# Antibody variants against a bacterial helix-turn-helix protein

The target was a bacterial DNA-binding helix-turn-helix protein.

Target sequence: MSNNEYLDFDDYFNDETKVSKEDKAIIELETLLIGKMIEIREKKGLTQRELAELTGMKQPAIARLEKLQTIPHLTTLIKFLTPLGYKLSIVPIEN

Starting antibody Fv, numbered sequentially along each chain: VH: QITLKESGPTLVKPTQTLTLTCTFSGFSLSKFVVFISWIRQPPGKALEWLALINSSGFKINNPSLKSRLTVTKDTSKNQVVLTMTNMDPVDTATYYCARLPPRFGYALWGQGTLVTVSS VL: DIQMTQSPSSLSTSVGDRVTITCRASQGIERLLAWYQQKPGKAPKLLIYEASKLLSGVASRFSGSGSGTDFTFTISSLQPEDVATYFCQQGWSDPETFGQGTKLEIK

Computed backbone of the complex, before any changes:
Amino acid sequence: MSNNEYLDFDDYFNDETKVSKEDKAIIELETLLIGKMIEIREKKGLTQRELAELTGMKQPAIARLEKLQTIPHLTTLIKFLTPLGYKLSIVPIEN
Amino acid sequence: QITLKESGPTLVKPTQTLTLTCTFSGFSLSKFVVFISWIRQPPGKALEWLALINSSGFKINNPSLKSRLTVTKDTSKNQVVLTMTNMDPVDTATYYCARLPPRFGYALWGQGTLVTVSS
Amino acid sequence: DIQMTQSPSSLSTSVGDRVTITCRASQGIERLLAWYQQKPGKAPKLLIYEASKLLSGVASRFSGSGSGTDFTFTISSLQPEDVATYFCQQGWSDPETFGQGTKLEIK
């Protein structure tokens, strides 16, 4: 019998009895934000190790963050982004 | 109904280059930041992580093999590709692709493909 | 690299017995440890992530505990279908590494 249990994040993520709509939105935002942060680092031509030297972060911590294996604090996001020339901002939603 | 499937040769001669493809069904690589690893298992031995790639092209290779490994993606085909140069009999193993979700372990694996390296 | 050492390497016991397998990391990995079951000819099956969190659909007789360097996997009452090899895996530091496995058999 094939596995018809939850074997993947997408199956778990789409089961509304396990992940609320609010939690789903939070995870989607985190995924988008970290994906953008990876893109910025790579477009600057920086390795994780070079970013570690630039930010004062440890390379394994950057690796875990970029693999979505840890949840970043605001201070972590700022520490990552500021040397890259980026800041966090709030923009209005268009109706 | 999300699945992964490895494809490629099952027999390779020493010094040749191995190319394996992992094909996804049931989701699009372009929708999320999705992480895929290549992991191998020699007969009767521990699993060994080889490389990781995400849907945006971010890559990490196992440093013990990094000069031999290339991992790439083709988002339009929902595929990732592992290339491993200078194969040796010690590289005989079952090769898996597996997906790493946020804060989960590898919950989704392909069936695996046994690659034998023999003269 | 972080080495993952499992104990025991093999275990033979009876249906209904409690099974305990340990995994030790060579460095602190906080709680970023997973446990897998693998049957012959099959891909590994994830049972437990973040040291103690049971994946949905996995039987409640499976459990995990630990943090830092010392981790324990337990089957509270062994069933015939639990005959398999069990692996731990750390996701704290690259390269990700796996334990050598514990082969579980029934007498």

Every structure and binding outcome here came from prediction rather than measurement.

## VH Arg99Lys, VH Arg103Lys and VL Trp92Met

VH Arg99 grazed target Asp10, VH Arg103 formed a salt bridge with target Glu30, and VL Trp92 lay against target Arg64. On the matter of these swaps, predicted binding suffered greatly. No reliable pose emerged, so the responsible swap was unclear.

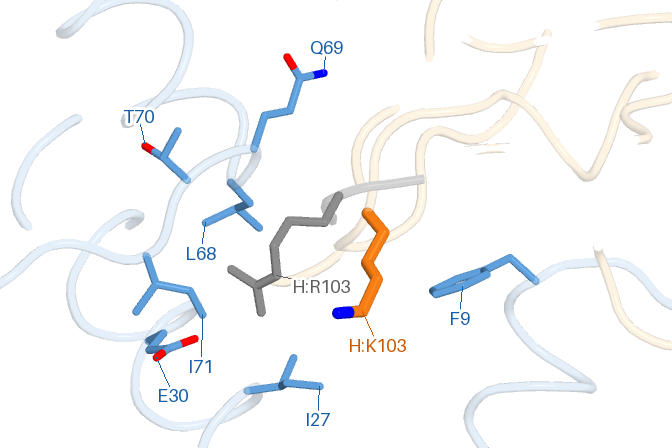
VH Arg103Lys is shown near target Glu30 and Leu68, with the old side chain gray, the new orange and the target blue. These views use one predicted model apiece and draw its polar contacts as dashes; the text follows the consensus of the predictions, so the two can differ.

## VH Asn54Tyr, VH Pro102Leu and VL Glu96Ser

VH Asn54 brushed target Ile38, VH Pro102 met target Phe9 and Leu68, and VL Glu96 paired with target Lys67. Under these swaps, modelled affinity moved sharply downward. The complex was unresolved, perhaps through added bulk or the lost charge.

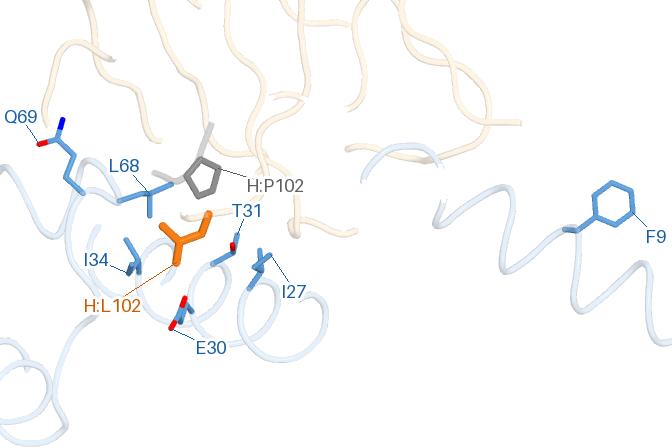
VH Pro102Leu is shown near target Phe9 and Leu68.

## VH Leu108Trp

VH Leu108, in CDR-H3, had no consistent target contact. The Leu108Trp variant's predicted affinity was maintained, and the swap was not kept. In a shifted pose, tryptophan reached target Tyr12 while VH Phe58 left target Ile38, possibly an even trade.

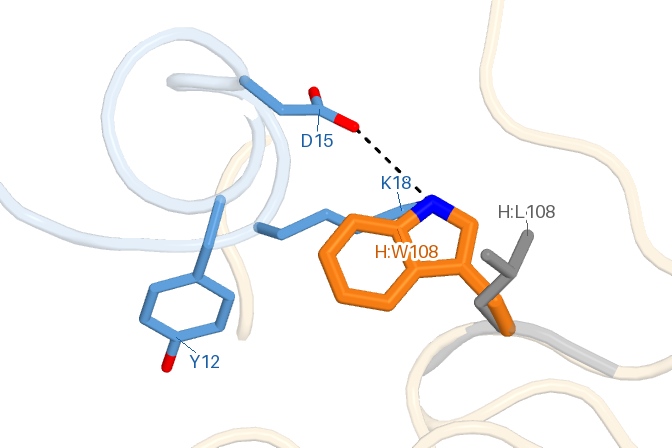
VH Leu108Trp is shown near target Tyr12, with the old binder laid onto the new pose.

## VH Pro101Val

VH Pro101 touched target Phe9, and its backbone hydrogen-bonded to target Gln69. With valine here, computed binding was essentially unaffected, and the parent sequence stood. Valine lost the bond but preserved the nonpolar contact, which may have sufficed.

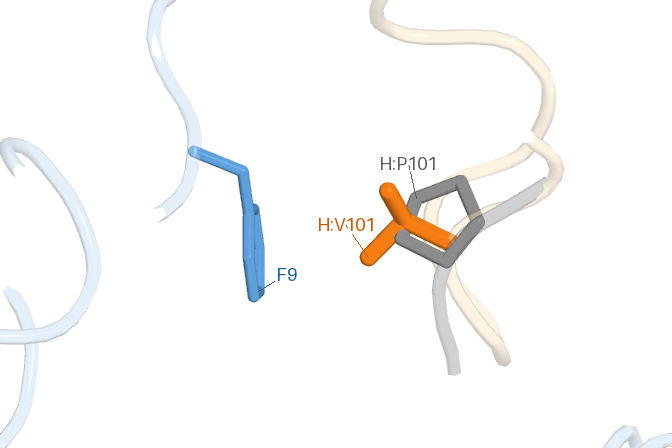
VH Pro101Val is shown beside target Phe9.

## VH Phe32Tyr, Val33Gly and Pro101Val

Pro101Val returned with two CDR-H1 swaps, where VH Phe32 skimmed target Glu28 and VH Val33 rested on target Thr31. Under this combination, predicted affinity moved upward, and the variant became the parent sequence.

The pose shifted. VH Tyr32 lay along target Thr31, Leu32, Gly35, Lys36 and Glu39, hydrogen-bonding to the last two, and VH Val101 met target Phe13. Tyrosine's ring and hydroxyl plausibly suited this partly polar helix, and glycine may have made room, but neither swap was tested alone.

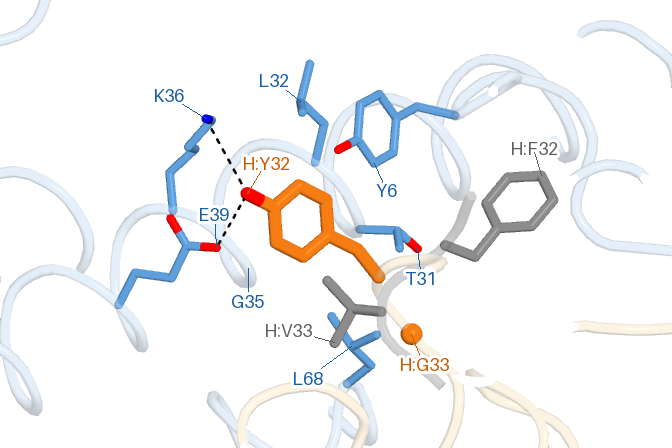
VH Phe32Tyr and Val33Gly are shown near target Thr31, Lys36 and Glu39.

## VH Pro102Lys and VL Gly91Glu

VH Pro102 sat against target Leu68, and VL Gly91 grazed target Arg64. This variant's predicted affinity decreased steeply. No dependable pose remained; long, charged side chains may have fitted poorly where compact residues had been.

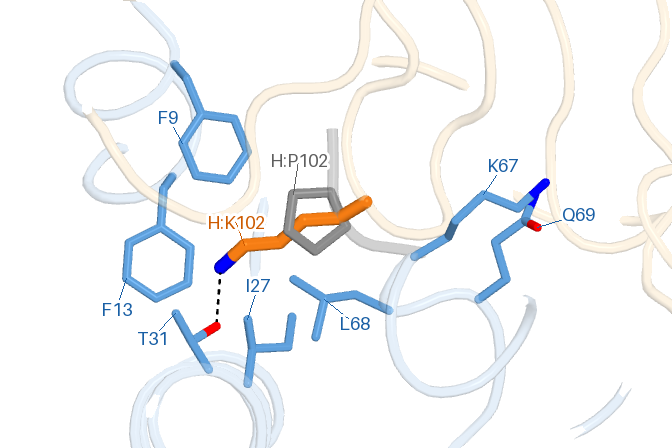
VH Pro102Lys is shown near target Phe9 and Leu68.

## VL Trp92Glu

VL Trp92, in CDR-L3, held target Arg64 through packing and a backbone hydrogen bond. On the matter of Trp92Glu, modelled binding suffered severely, leaving no credible pose. Although glutamate can pair with arginine, this site appeared to prefer a broad ring to an opposite charge.

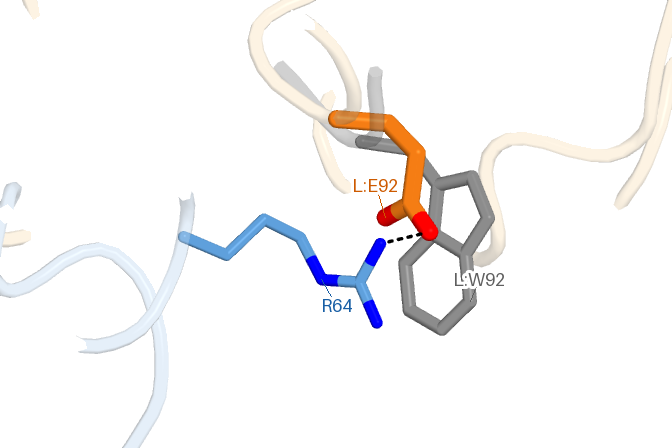
VL Trp92Glu is shown beside target Arg64.

## VH Phe35Asp, Phe58Gln and Leu100Trp

VH Phe35 contacted target Lys67 and Leu68, VH Phe58 met target Gln48, and VH Leu100 touched target Lys67 and Gln69. Under these swaps, expected affinity moved far downward. The pose was uncertain, with a buried aspartate or crowded tryptophan among the possible causes.

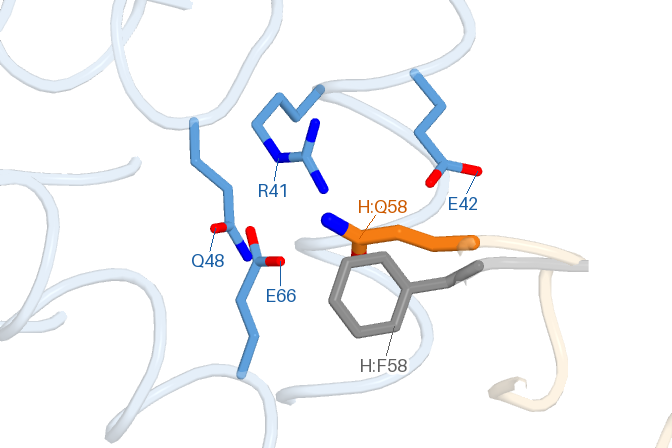
VH Phe58Gln is shown near target Arg41, Glu42 and Gln48.

## VH Tyr32Leu, VH Ala107Leu and VL Trp92Tyr

VH Tyr32 lined the target helix, VH Ala107 touched target Tyr12, and VL Trp92 covered target Arg64. The variant's computed affinity decreased greatly, and no trustworthy pose was found. Leucine could not supply tyrosine's hydrogen bonds, though any of the swaps might have contributed.

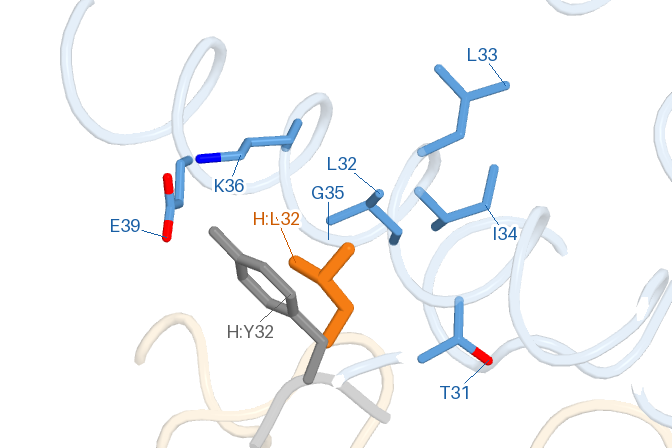
VH Tyr32Leu is shown near target Lys36 and Glu39, with the variant laid onto the earlier pose.

## VH Tyr32Ser and VL Trp92Tyr

These swaps again altered the rings facing the target's Thr31–Glu39 stretch and Arg64. Predicted binding suffered. VL Tyr92 retained tryptophan's contacts, whereas VH Ser32 scarcely reached target Thr31 and VH Phe104 left target Phe13. This suggested, without isolating it, a cost from the small serine.

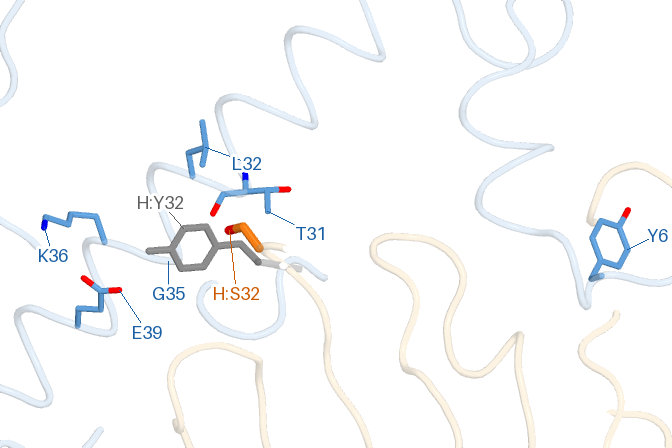
VH Tyr32Ser is shown near target Thr31, Lys36 and Glu39.

## VH Lys31Gln and VL Asp94Trp

VH Lys31 brushed target Asp10, and VL Asp94 formed a salt bridge with target Lys67. Under these swaps, modelled affinity moved steeply downward. No reliable pose resulted, and losing the salt bridge was a plausible cause.

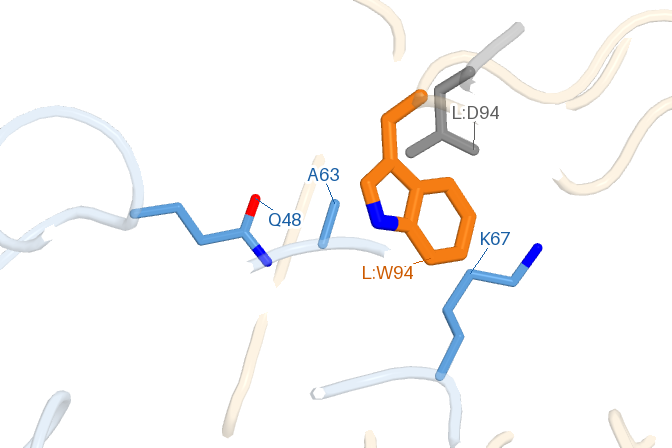
VL Asp94Trp is shown near target Ala63 and Lys67.

## VH Ile60Tyr

VH Ile60, in CDR-H2, made only glancing contact with target Lys67. The Ile60Tyr variant's predicted affinity increased, making it the parent sequence. Tyrosine found no steady partner, while VH Phe58 gained target Lys67 and VH Phe104 lost target Phe13. These contacts did not clearly explain the gain.

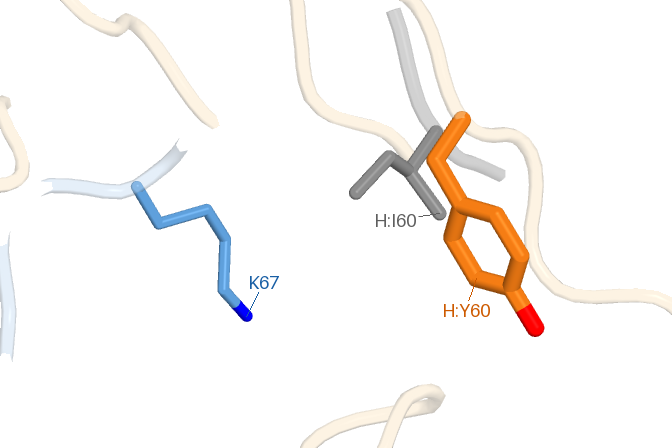
VH Ile60Tyr is shown near target Lys67.

## VH Arg103Gln and VL Leu32His

VH Arg103 paired with target Glu30 and lay against target Ile27 and Ile71; VL Leu32 touched target Gln69. On the matter of these swaps, computed binding suffered. Glutamine kept the packing but replaced the salt bridge with a hydrogen bond, and histidine made only marginal contacts. Either change could have been responsible.

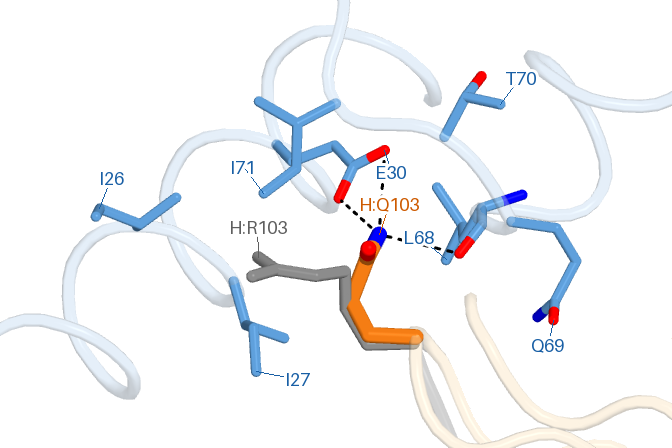
VH Arg103Gln is shown near target Ile27, Glu30 and Ile71.

## VH Phe35Gln, VH Val101Gln and VL Ser56Phe

VH Phe35 spanned target Glu66 to Leu68, VH Val101 met target Phe9, and VL Ser56 touched target Tyr12 and Lys18. Under these swaps, predicted affinity moved far downward.

VH Gln35 hydrogen-bonded to the target Lys67 backbone, and VL Phe56 reached target Tyr6. However, backbone hydrogen bonds from VH 101 to target Gln69 and VL 56 to target Tyr12 disappeared. Placing polar VH Gln101 against target Phe9 may also have been costly.

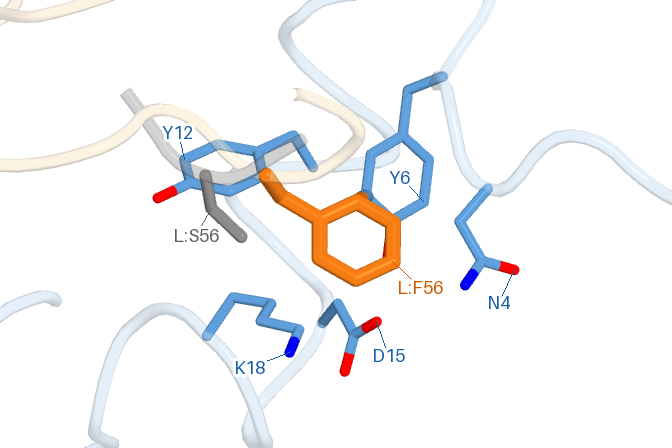
VL Ser56Phe is shown near target Tyr6, Tyr12 and Lys18.

## VH Tyr32Gln, Leu100Asp and Gly105Asn

VH Tyr32 bonded to target Glu39, VH Leu100 rested on target Lys67 and Gln69, and the VH Gly105 backbone bonded to that same glutamine. The variant's expected affinity decreased sharply. Without a dependable pose, lost packing and altered loop shape remained conjectures.

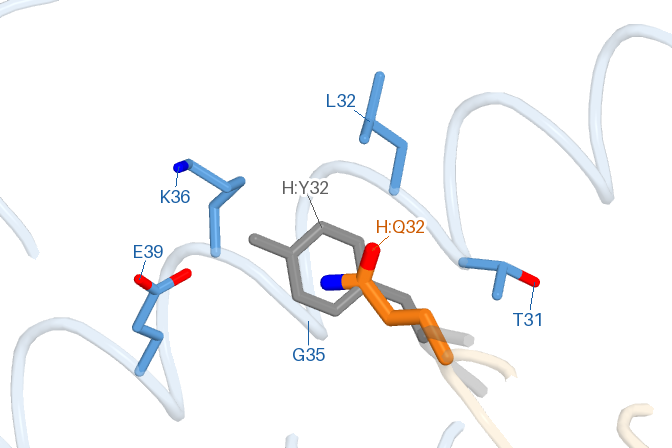
VH Tyr32Gln is shown near target Lys36 and Glu39.

## VH Phe58Leu, VH Pro102Leu and VL Asp94Trp

VH Phe58 and VL Asp94 both engaged target Lys67, and VH Pro102 met target Leu68. With these swaps, modelled binding suffered heavily, and the pose was unresolved. Every variant lacking this proline or aspartate had fared similarly, though always alongside other swaps.

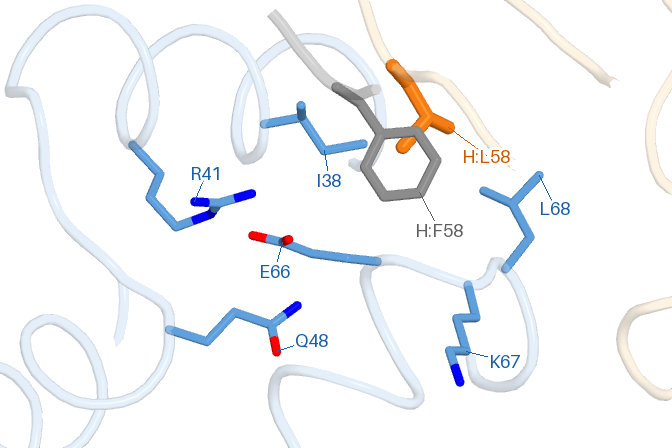
VH Phe58Leu is shown near target Gln48 and Lys67.

## VH Phe35Gln and Phe58Thr

VH Phe35 lay across target Glu66 to Leu68, and VH Phe58 touched target Gln48 and Lys67. Under these swaps, predicted affinity moved upward, and both were kept.

VH Gln35 again bonded to the target Lys67 backbone, VH Thr58 hydrogen-bonded to target Arg41 and Glu42, and VH Tyr60 now bonded to target Gln48. Polar side chains probably suited this polar surface, although the credit could not be divided. The earlier loss with Phe35Gln therefore likely depended on its accompanying swaps.

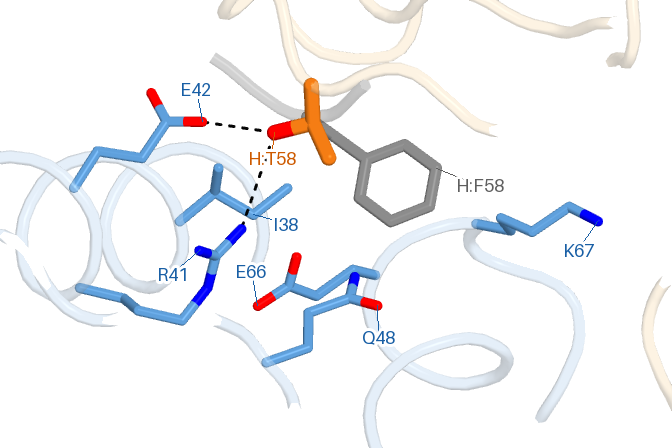
VH Phe58Thr is shown near target Arg41 and Glu42.

## VH Phe32Tyr, Val33Gly, Phe35Gln, Phe58Thr, Ile60Tyr and Pro101Val together

The best design carried these six swaps. Its predicted binding was far better than the start's, and its interface was modelled with moderate confidence.

Final sequence: VH: QITLKESGPTLVKPTQTLTLTCTFSGFSLSKYGVQISWIRQPPGKALEWLALINSSGTKYNNPSLKSRLTVTKDTSKNQVVLTMTNMDPVDTATYYCARLVPRFGYALWGQGTLVTVSS VL: DIQMTQSPSSLSTSVGDRVTITCRASQGIERLLAWYQQKPGKAPKLLIYEASKLLSGVASRFSGSGSGTDFTFTISSLQPEDVATYFCQQGWSDPETFGQGTKLEIK

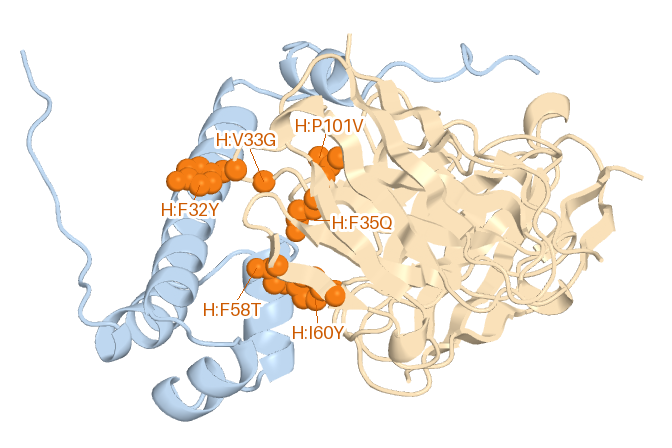
The final complex is shown with the target pale blue, the binder pale orange and side chains differing from the start as orange spheres.

## What the predictions favored

The predictions favored tyrosine at VH 32 against the target's Thr31–Glu39 helix, accompanied by glycine at VH 33. They also favored hydrogen-bonding side chains at VH 35, 58 and 60, facing target Lys67, Arg41, Glu42 and Gln48.

In CDR-H3, the preferred designs kept nonpolar residues at VH 100 to 102, with proline or valine at 101, and VH Arg103 opposite target Glu30. In VL, they kept Trp92 against target Arg64, and acidic residues at 94 and 96 beside target Lys67.

The clearest swap to avoid was VL Trp92Glu. Replacing VH Tyr32, Leu100 or Pro102, or removing those salt bridges, was also disfavored, though only combined swaps supplied that evidence.